Engineer: The target is a DUF3343 domain-containing protein from Eubacteriales.

Target sequence: MNNKKCYLFFSGYYVVSTASQLLARYQVSNRIVRAPVYLRDSCNFAVLIDAEDEQRSLTLLEKAKIALEKKAYTAKTM

Starting antibody Fv, numbered sequentially along each chain: VH: QVQLQESGPGLVKPSETLSLTCTVSGGSISSSKYFWTWIRQSPGKGLEWIGHIRHTGSTSYNPSLKSRLTISIDTSKTQFSLKLSSVTAADTAIYYCVRRFPDLGLDIWGQGTMVTVSS VL: DIQMTQSPSSLSASVGDRVTITCQASQDLLLGVNWYQQKPGKAPKLLIYDSSKLQTGVPSRFSGSGSGTDFTFTISSLQPEDIATYFCQHEDGSLIAFGGGTKVEIK

Computed backbone of the complex, before any changes:
Amino acid sequence: MNNKKCYLFFSGYYVVSTASQLLARYQVSNRIVRAPVYLRDSCNFAVLIDAEDEQRSLTLLEKAKIALEKKAYTAKTM
Amino acid sequence: QVQLQESGPGLVKPSETLSLTCTVSGGSISSSKYFWTWIRQSPGKGLEWIGHIRHTGSTSYNPSLKSRLTISIDTSKTQFSLKLSSVTAADTAIYYCVRRFPDLGLDIWGQGTMVTVSS
Amino acid sequence: DIQMTQSPSSLSASVGDRVTITCQASQDLLLGVNWYQQKPGKAPKLLIYDSSKLQTGVPSRFSGSGSGTDFTFTISSLQPEDIATYFCQHEDGSLIAFGGGTKVEIK
Repeated sequence: MNNKKCYLFFSGYYVVSTASQLLARYQVSNRIVRAPVYLRDSCNFAVLIDAEDEQRSLTLLEKAKIALEKKAYTAKTM
Repeated sequence: QVQLQESGPGLVKPSETLSLTCTVSGGSISSSKYFWTWIRQSPGKGLEWIGHIRHTGSTSYNPSLKSRLTISIDTSKTQFSLKLSSVTAADTAIYYCVRRFPDLGLDIWGQGTMVTVSS
Repeated sequence: DIQMTQSPSSLSASVGDRVTITCQASQDLLLGVNWYQQKPGKAPKLLIYDSSKLQTGVPSRFSGSGSGTDFTFTISSLQPEDIATYFCQHEDGSLIAFGGGTKVEIK
């Protein structure tokens, strides 16, 4: 099926940690990972999710008023 | 049209294991969209969530039942199952298998199967 | 650990009456509540999701409102086929929990 991953970026590590905990609480599997150098912005870390969970993750973040800075995708199996 | 049907013994002796299977027809159980859910209903406790399983095998269990509970999925048979060990009279209930569409609720229910725990 | 207190536990009303059922959560609910109808001998049926959104095929006399801890379900004009038990439900966090139910009867 689709093995693509999605990186979610936030303004700082506290927000990354808060977002990861929220997603886990609602059973969205995720990890905090070091962001690829070419994608880094406000923080060296991002939340990594399966791409198929992207829309549910965005809905949860919006309802919790956690501002997403950007997202990026991988094209290969991790 | 997707339908869910519970099957299993209606009578279970105290201390034994309650075992039920839900057969999903009219659709695939392999979608990432859904949480395949067990819910029970008794006069004493009303509607109670037991737990769910995703297509990957990832589970989440009601903490009050977790130590006695196993939910499993067989995608090749389009089935998911429930095992609850060490049952007592408090486990007597109607058991439902239910499709959960997160954020959109529990949208498809099986008809329910009565399980009685009695000597 | 979010408790749902649903009230009343039962009510009796006339055809055409407005019926109101409430659920109160012990803490704020991020995802709100869903509402179900259960007729005798049948499985529950989803009526309202996300606190106020009507499920496909559900008559418009059913509605829901609320946010945070306080949620309301309304039948604007009670019909004979609305005799049932109604349940609220949340899925905030790792748990799903239901209210105790409200049995609605026609007098």

Analyst: All the structures and binding effects here are computed, and none is measured.

Engineer: The first mutant is H:Arg54Tyr/H:Asp103Asn. What do the original residues touch?

Analyst: In CDR-H2, H:Arg54 forms a salt bridge with target Asp53 and a hydrogen bond to the backbone of target Gln27. In CDR-H3, H:Asp103 grazes target Arg56 and Thr59. Predicted binding is reduced. The model cannot place this mutant with confidence, and either mutation could be responsible.

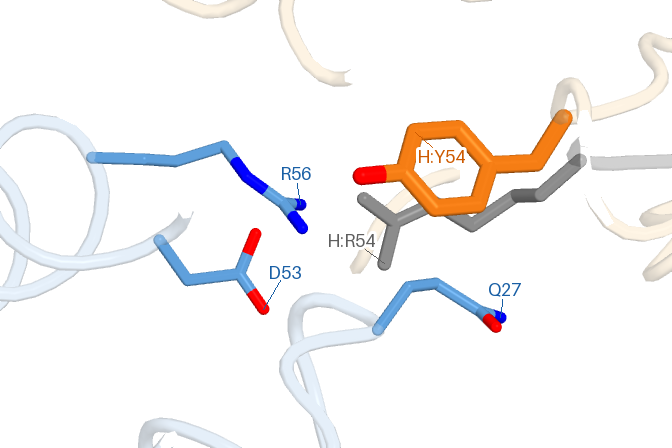
H:Arg54Tyr near target Gln27, Asp53 and Arg56, with the old side chain gray, the new one orange and target residues blue. Here and below, any dashes link polar atoms that lie close in one sampled model; the text follows the consensus of the predictions, so the two can differ.

Engineer: What about H:Asp103Thr/L:Leu30Tyr?

Analyst: Besides changing that lightly engaged aspartate, it replaces a CDR-L1 leucine that rests against target Tyr26, Lys63 and Ala64. The calculation disfavors the pair and gives no reliable pose. Tyrosine may be too bulky for the leucine's place, but its effect cannot be separated from the threonine's.

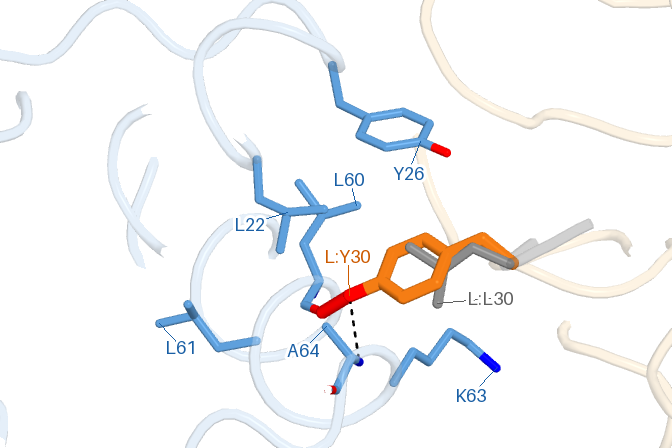
L:Leu30Tyr among target Leu22, Tyr26, Leu60, Leu61, Lys63 and Ala64.

Engineer: L:Asp50, in CDR-L2, has a salt bridge to target Lys63. How does L:Asp50Val fare?

Analyst: It is less likely to bind, by the model. Its placement is uncertain, but valine cannot pair with a lysine's charge, so losing the salt bridge is the likely cost. The starting design remains the baseline.

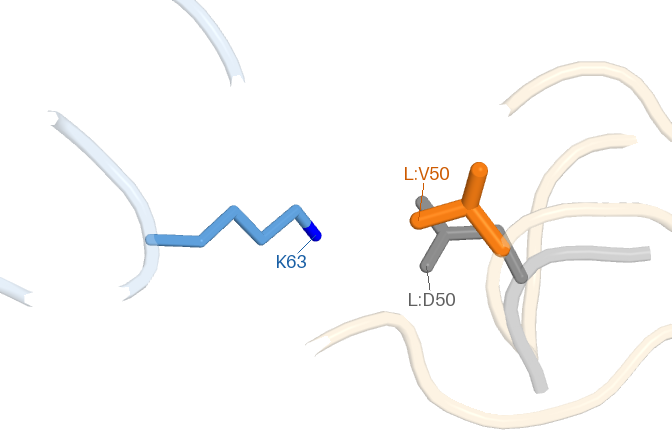
L:Asp50Val beside target Lys63.

Engineer: And H:Pro102Trp/L:Glu91Asp?

Analyst: The CDR-H3 proline lies against target Arg56, while the CDR-L3 glutamate only brushes target Tyr26. Predicted binding improves, and this becomes the baseline. The tryptophan packs against target Gln55, and L:Asp91 stays marginal. L:Asp92 trades its hydrogen bond to target Tyr26 for a backbone one with target Arg25, and L:Gly93 gains a backbone hydrogen bond with target Gln27. Target Arg56 now has H:Arg54 as a positive neighbor in place of H:Arg100. The large ring may cover the helix better, though the two mutations share the credit.

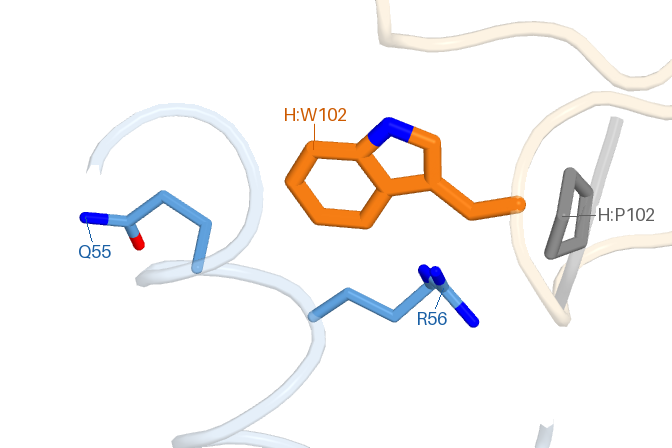
H:Pro102Trp with target Gln55 and Arg56.

Engineer: What does H:Arg54Tyr do alone on this baseline?

Analyst: Here the arginine bridges to target Asp53 but also sits near the like charge of target Arg56. The mutation is expected to help and is carried forward. Tyrosine hydrogen-bonds to Asp53, which probably preserves a polar link while removing the repulsion. Its earlier showing may reflect the accompanying H:Asp103Asn or the different background.

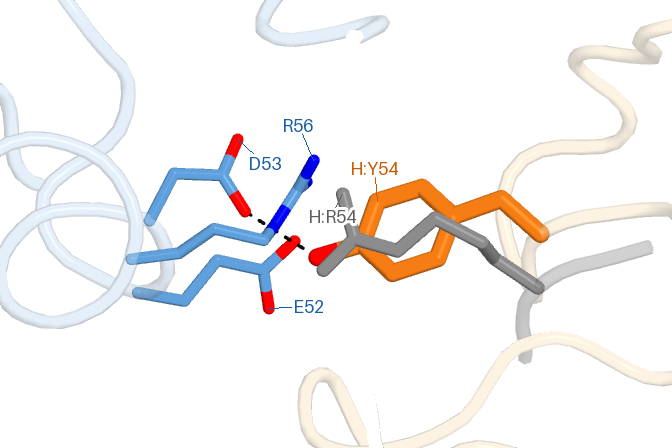
H:Arg54Tyr near target Glu52, Asp53 and Arg56.

Engineer: Next is H:Asp103Tyr/L:Asp50Leu/L:Ser94Arg.

Analyst: H:Asp103 just reaches target Thr59, L:Asp50 pairs with target Lys63, and L:Ser94 in CDR-L3 skims target Arg25. The model rates this mutant less likely to bind. The new tyrosine hydrogen-bonds to the backbone of target Arg56 and packs against Arg56, Thr59 and Leu60. However, the leucine finds no lasting partner, the arginine presses against the positive Arg25, and H:Tyr54 loses its bond to target Asp53. Those costs plausibly outweigh the added packing.

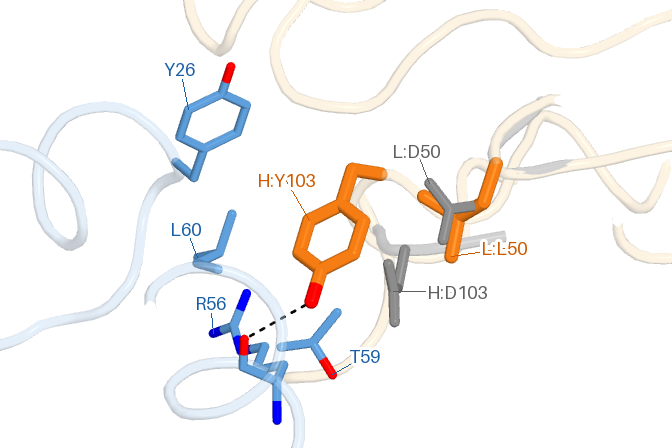
H:Asp103Tyr/L:Asp50Leu with target Tyr26, Arg56, Thr59 and Leu60, the old binder overlaid on the new pose.

Engineer: How about H:Ser32Thr/H:Phe35Ile/H:Tyr54Phe?

Analyst: In CDR-H1, the serine touches target Glu52 and the phenylalanine lies against target Gln27 and Arg56. H:Tyr54 has its hydrogen bond to target Asp53. Predicted binding falls sharply, with no dependable pose. Removing both an aromatic ring and a bonding hydroxyl could explain that, but no single mutation can be blamed.

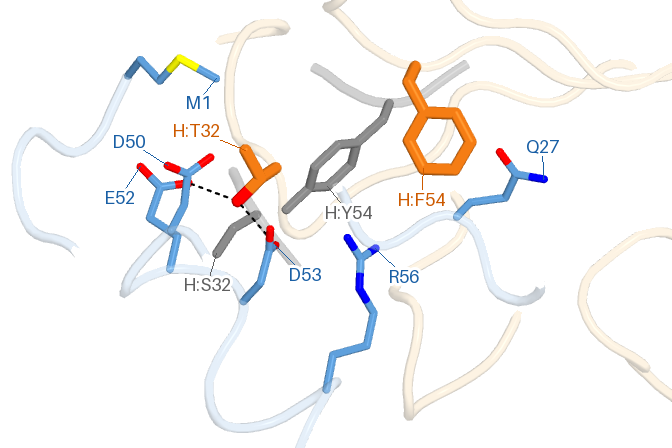
H:Ser32Thr/H:Tyr54Phe with target Met1, Gln27, Asp50, Glu52, Asp53 and Arg56.

Engineer: H:Tyr54Arg/H:Trp102Pro restores two starting residues. What happens?

Analyst: It replaces the tyrosine bonded to target Asp53 and the tryptophan that now spans target Gln55, Arg56 and Thr59. The calculation strongly disfavors it. The salt bridge to Asp53 returns, but proline covers only Arg56, and H:Arg100 is again close to that positive charge. The H:His55 hydrogen bond to target Glu52 and the L:Asp92 salt bridge to target Arg25 also go. This suggests the two aromatics, taken together, suit the surface better.

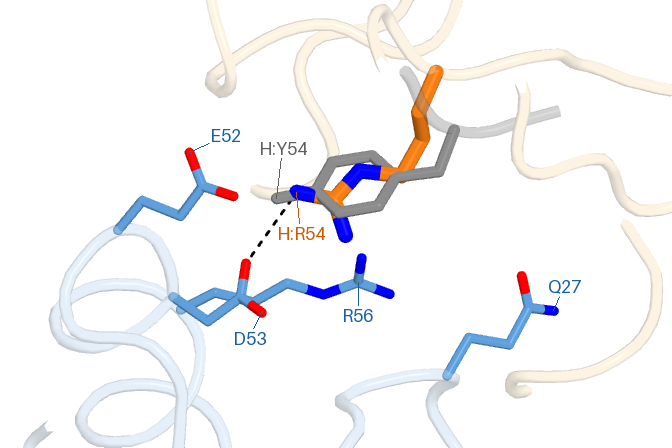
H:Tyr54Arg near target Gln27, Glu52, Asp53 and Arg56.

Engineer: And H:Ser32Thr/H:Tyr54Gly/L:Leu30Phe?

Analyst: In the baseline, the serine meets target Glu52, the tyrosine bonds to target Asp53, and the leucine sits on target Tyr26, Lys63 and Ala64. These mutations are expected to hurt badly. Threonine hydrogen-bonds to both acids, and phenylalanine adds target Leu22 to the leucine's contacts. But glycine makes no stable contact, H:His55 loses Glu52, and H:Trp102 slips off target Gln55. The missing tyrosine is a reasonable suspect, although it is not isolated here.

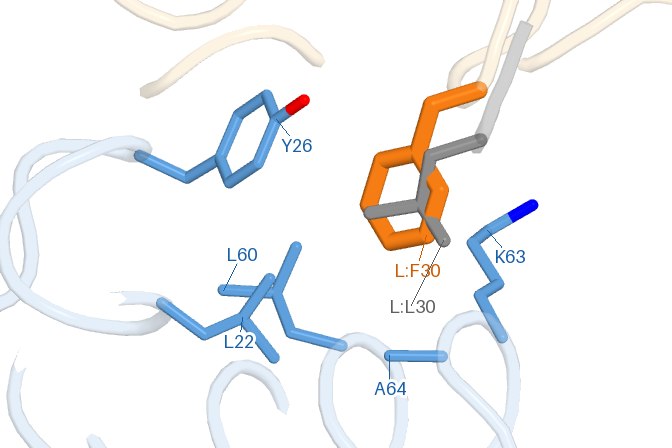
L:Leu30Phe among target Leu22, Tyr26, Leu60, Lys63 and Ala64.

Engineer: H:Ser60, in CDR-H2, packs against target Gln27. What comes of H:Ser60Arg?

Analyst: Predicted binding is greatly improved, making this the baseline. Arginine still packs against Gln27, while H:Ser58 gains backbone and side-chain hydrogen bonds with it, and H:Asp103 forms a salt bridge to target Arg56. Some contacts go, including H:Trp102 with target Thr59 and the L:Asp92 salt bridge. The longer side chain may settle CDR-H2 around Gln27, so the benefit looks largely indirect.

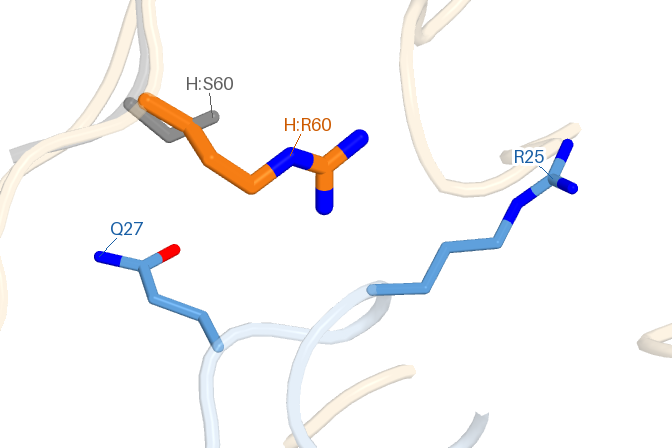
H:Ser60Arg beside target Arg25 and Gln27.

Engineer: What about L:Gly93Met in CDR-L3?

Analyst: The glycine hardly reaches target Arg25 and Tyr26. The calculation disfavors the mutation. Methionine packs against Tyr26, but L:Asp91 loses its packing there. L:Asp92 swaps its backbone hydrogen bond with Arg25 for a salt bridge, and the H:Asp103 salt bridge disappears. With gains and losses mixed, the contacts give no clear explanation, though the loop may need glycine's flexibility.

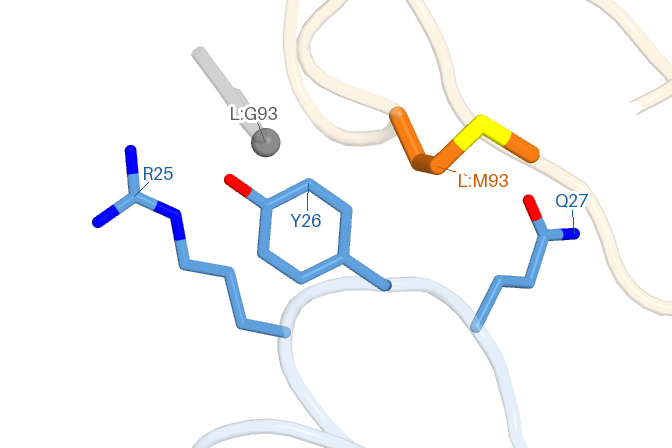
L:Gly93Met with target Arg25, Tyr26 and Gln27, the old binder overlaid on the new pose.

Engineer: Then H:Ser32Pro/H:Phe101Asn/H:Asp103Leu?

Analyst: The serine packs against target Glu52, the CDR-H3 phenylalanine has no consistent target contact, and the aspartate pairs with target Arg56. This mutant is more likely to bind, by the model, and becomes the baseline. Proline keeps the Glu52 contact, while neither asparagine nor leucine steadily touches the target. H:Arg60 gains a hydrogen bond to the backbone of target Ala24, and H:Trp102 regains target Thr59. Loop shape may make up for the lost salt bridge, but the credit cannot be divided.

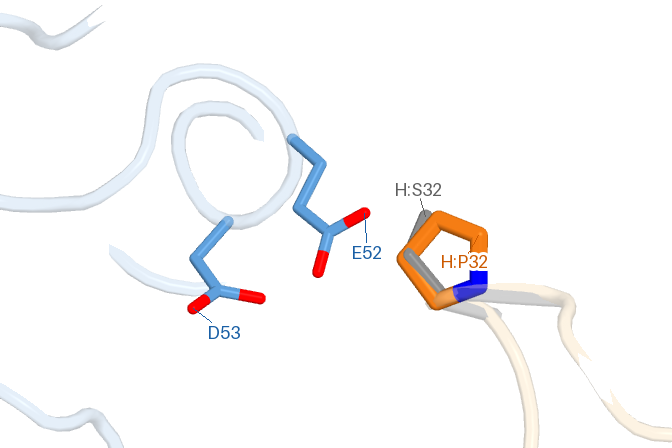
H:Ser32Pro near target Glu52 and Asp53.

Engineer: H:Tyr54 now both packs against and hydrogen-bonds to target Asp53. How does H:Tyr54Asp do?

Analyst: Predicted binding is much reduced. The aspartate merely grazes target Gln27, and H:Arg60 loses its bond to target Ala24. A short acid probably cannot replace the ring, and it would be repelled by target Glu52 and Asp53.

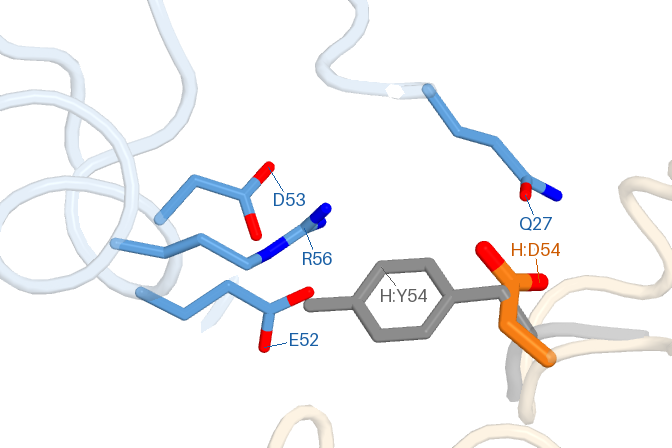
H:Tyr54Asp near target Gln27, Glu52, Asp53 and Arg56.

Engineer: What about L:Asp92Thr?

Analyst: This CDR-L3 aspartate holds target Arg25 through a backbone hydrogen bond and a salt bridge. Predicted binding is essentially unchanged, so the baseline stays. Threonine keeps only the backbone bond, suggesting that the charge pair adds little.

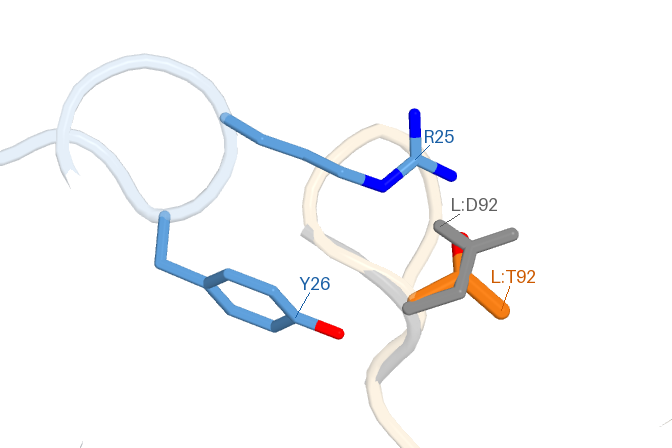
L:Asp92Thr beside target Arg25 and Tyr26.

Engineer: And L:Asp92Glu, replacing that same partner of target Arg25?

Analyst: The calculation has no real preference, and the aspartate is retained. Glutamate preserves both interactions despite its extra length. Together with threonine, that points to a tolerant position where the backbone may matter most.

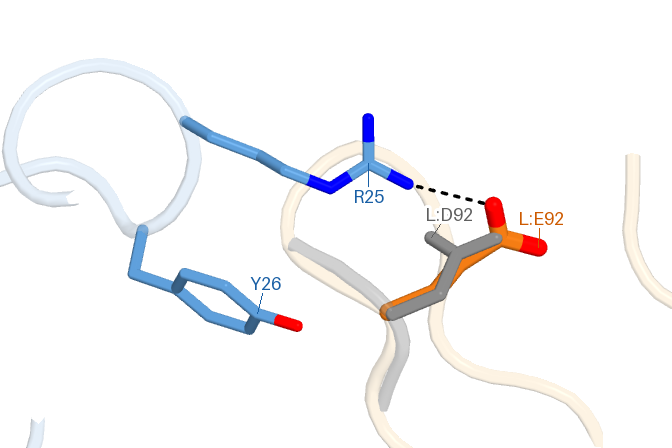
L:Asp92Glu beside target Arg25 and Tyr26.

Engineer: H:Phe35 packs against target Gln27 and Arg56. What does H:Phe35Glu do?

Analyst: It is far less likely to bind, by the model. Glutamate makes a salt bridge to Arg56, but H:His52 loses its hydrogen bond to Gln27, H:Ser58 loses its backbone bond there, and H:Tyr54 stops packing against target Asp53. The ring probably supports these neighbors in a way a charge pair cannot.

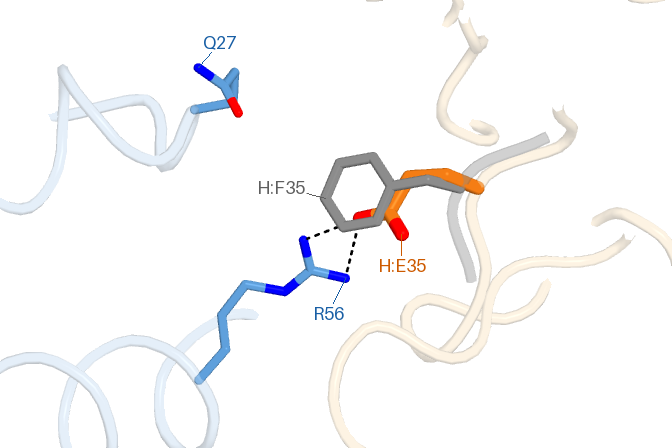
H:Phe35Glu with target Gln27 and Arg56.

Engineer: Which design is best overall?

Analyst: The one carrying H:Ser32Pro/H:Arg54Tyr/H:Ser60Arg/H:Phe101Asn/H:Pro102Trp/H:Asp103Leu/L:Glu91Asp. Its predicted binding is much improved over the start, and its interface is modelled with confidence.

Its sequence is: VH: QVQLQESGPGLVKPSETLSLTCTVSGGSISSPKYFWTWIRQSPGKGLEWIGHIYHTGSTRYNPSLKSRLTISIDTSKTQFSLKLSSVTAADTAIYYCVRRNWLLGLDIWGQGTMVTVSS VL: DIQMTQSPSSLSASVGDRVTITCQASQDLLLGVNWYQQKPGKAPKLLIYDSSKLQTGVPSRFSGSGSGTDFTFTISSLQPEDIATYFCQHDDGSLIAFGGGTKVEIK

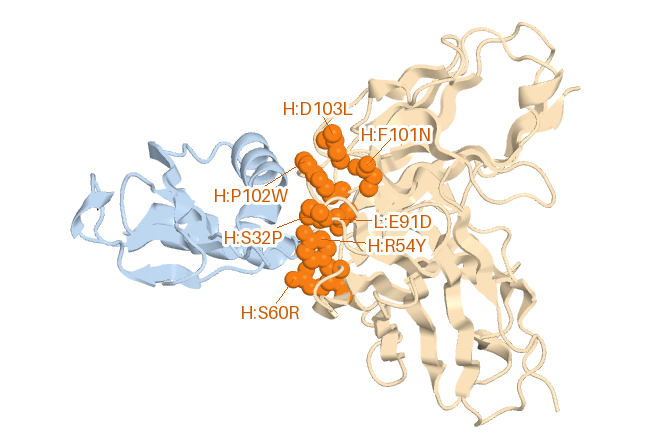
The whole final complex, with the target pale blue, the binder pale orange and side chains that differ from the start as orange spheres.

Engineer: So what does this target want from a binder?

Analyst: The predictions favor surrounding the target's loop residue Gln27 with hydrogen bonds from H:His52 and H:Ser58 and packing from H:Phe35 and the long H:Arg60, which also reaches the target Ala24 backbone. Along the target helix, they favor a neutral aromatic hydrogen-bond donor, H:Tyr54, at Asp53, with H:Pro32 and H:His55 meeting Glu52. The broad ring of H:Trp102 covers Gln55, Arg56 and Thr59, though it is never changed alone.

On the light chain, the favored design keeps L:Leu30 and L:Leu31 against target Tyr26 and Lys63, an acid at L:50 to pair with Lys63, and glycine at L:93. L:92 accepts aspartate, glutamate or threonine.

The calculations argue against acids in place of H:Phe35 or H:Tyr54, against losing the L:50 charge and, more tentatively, against positive side chains crowding target Arg56 or Arg25. An added contact or salt bridge is not expected to pay when it disturbs the surrounding packing and hydrogen bonds.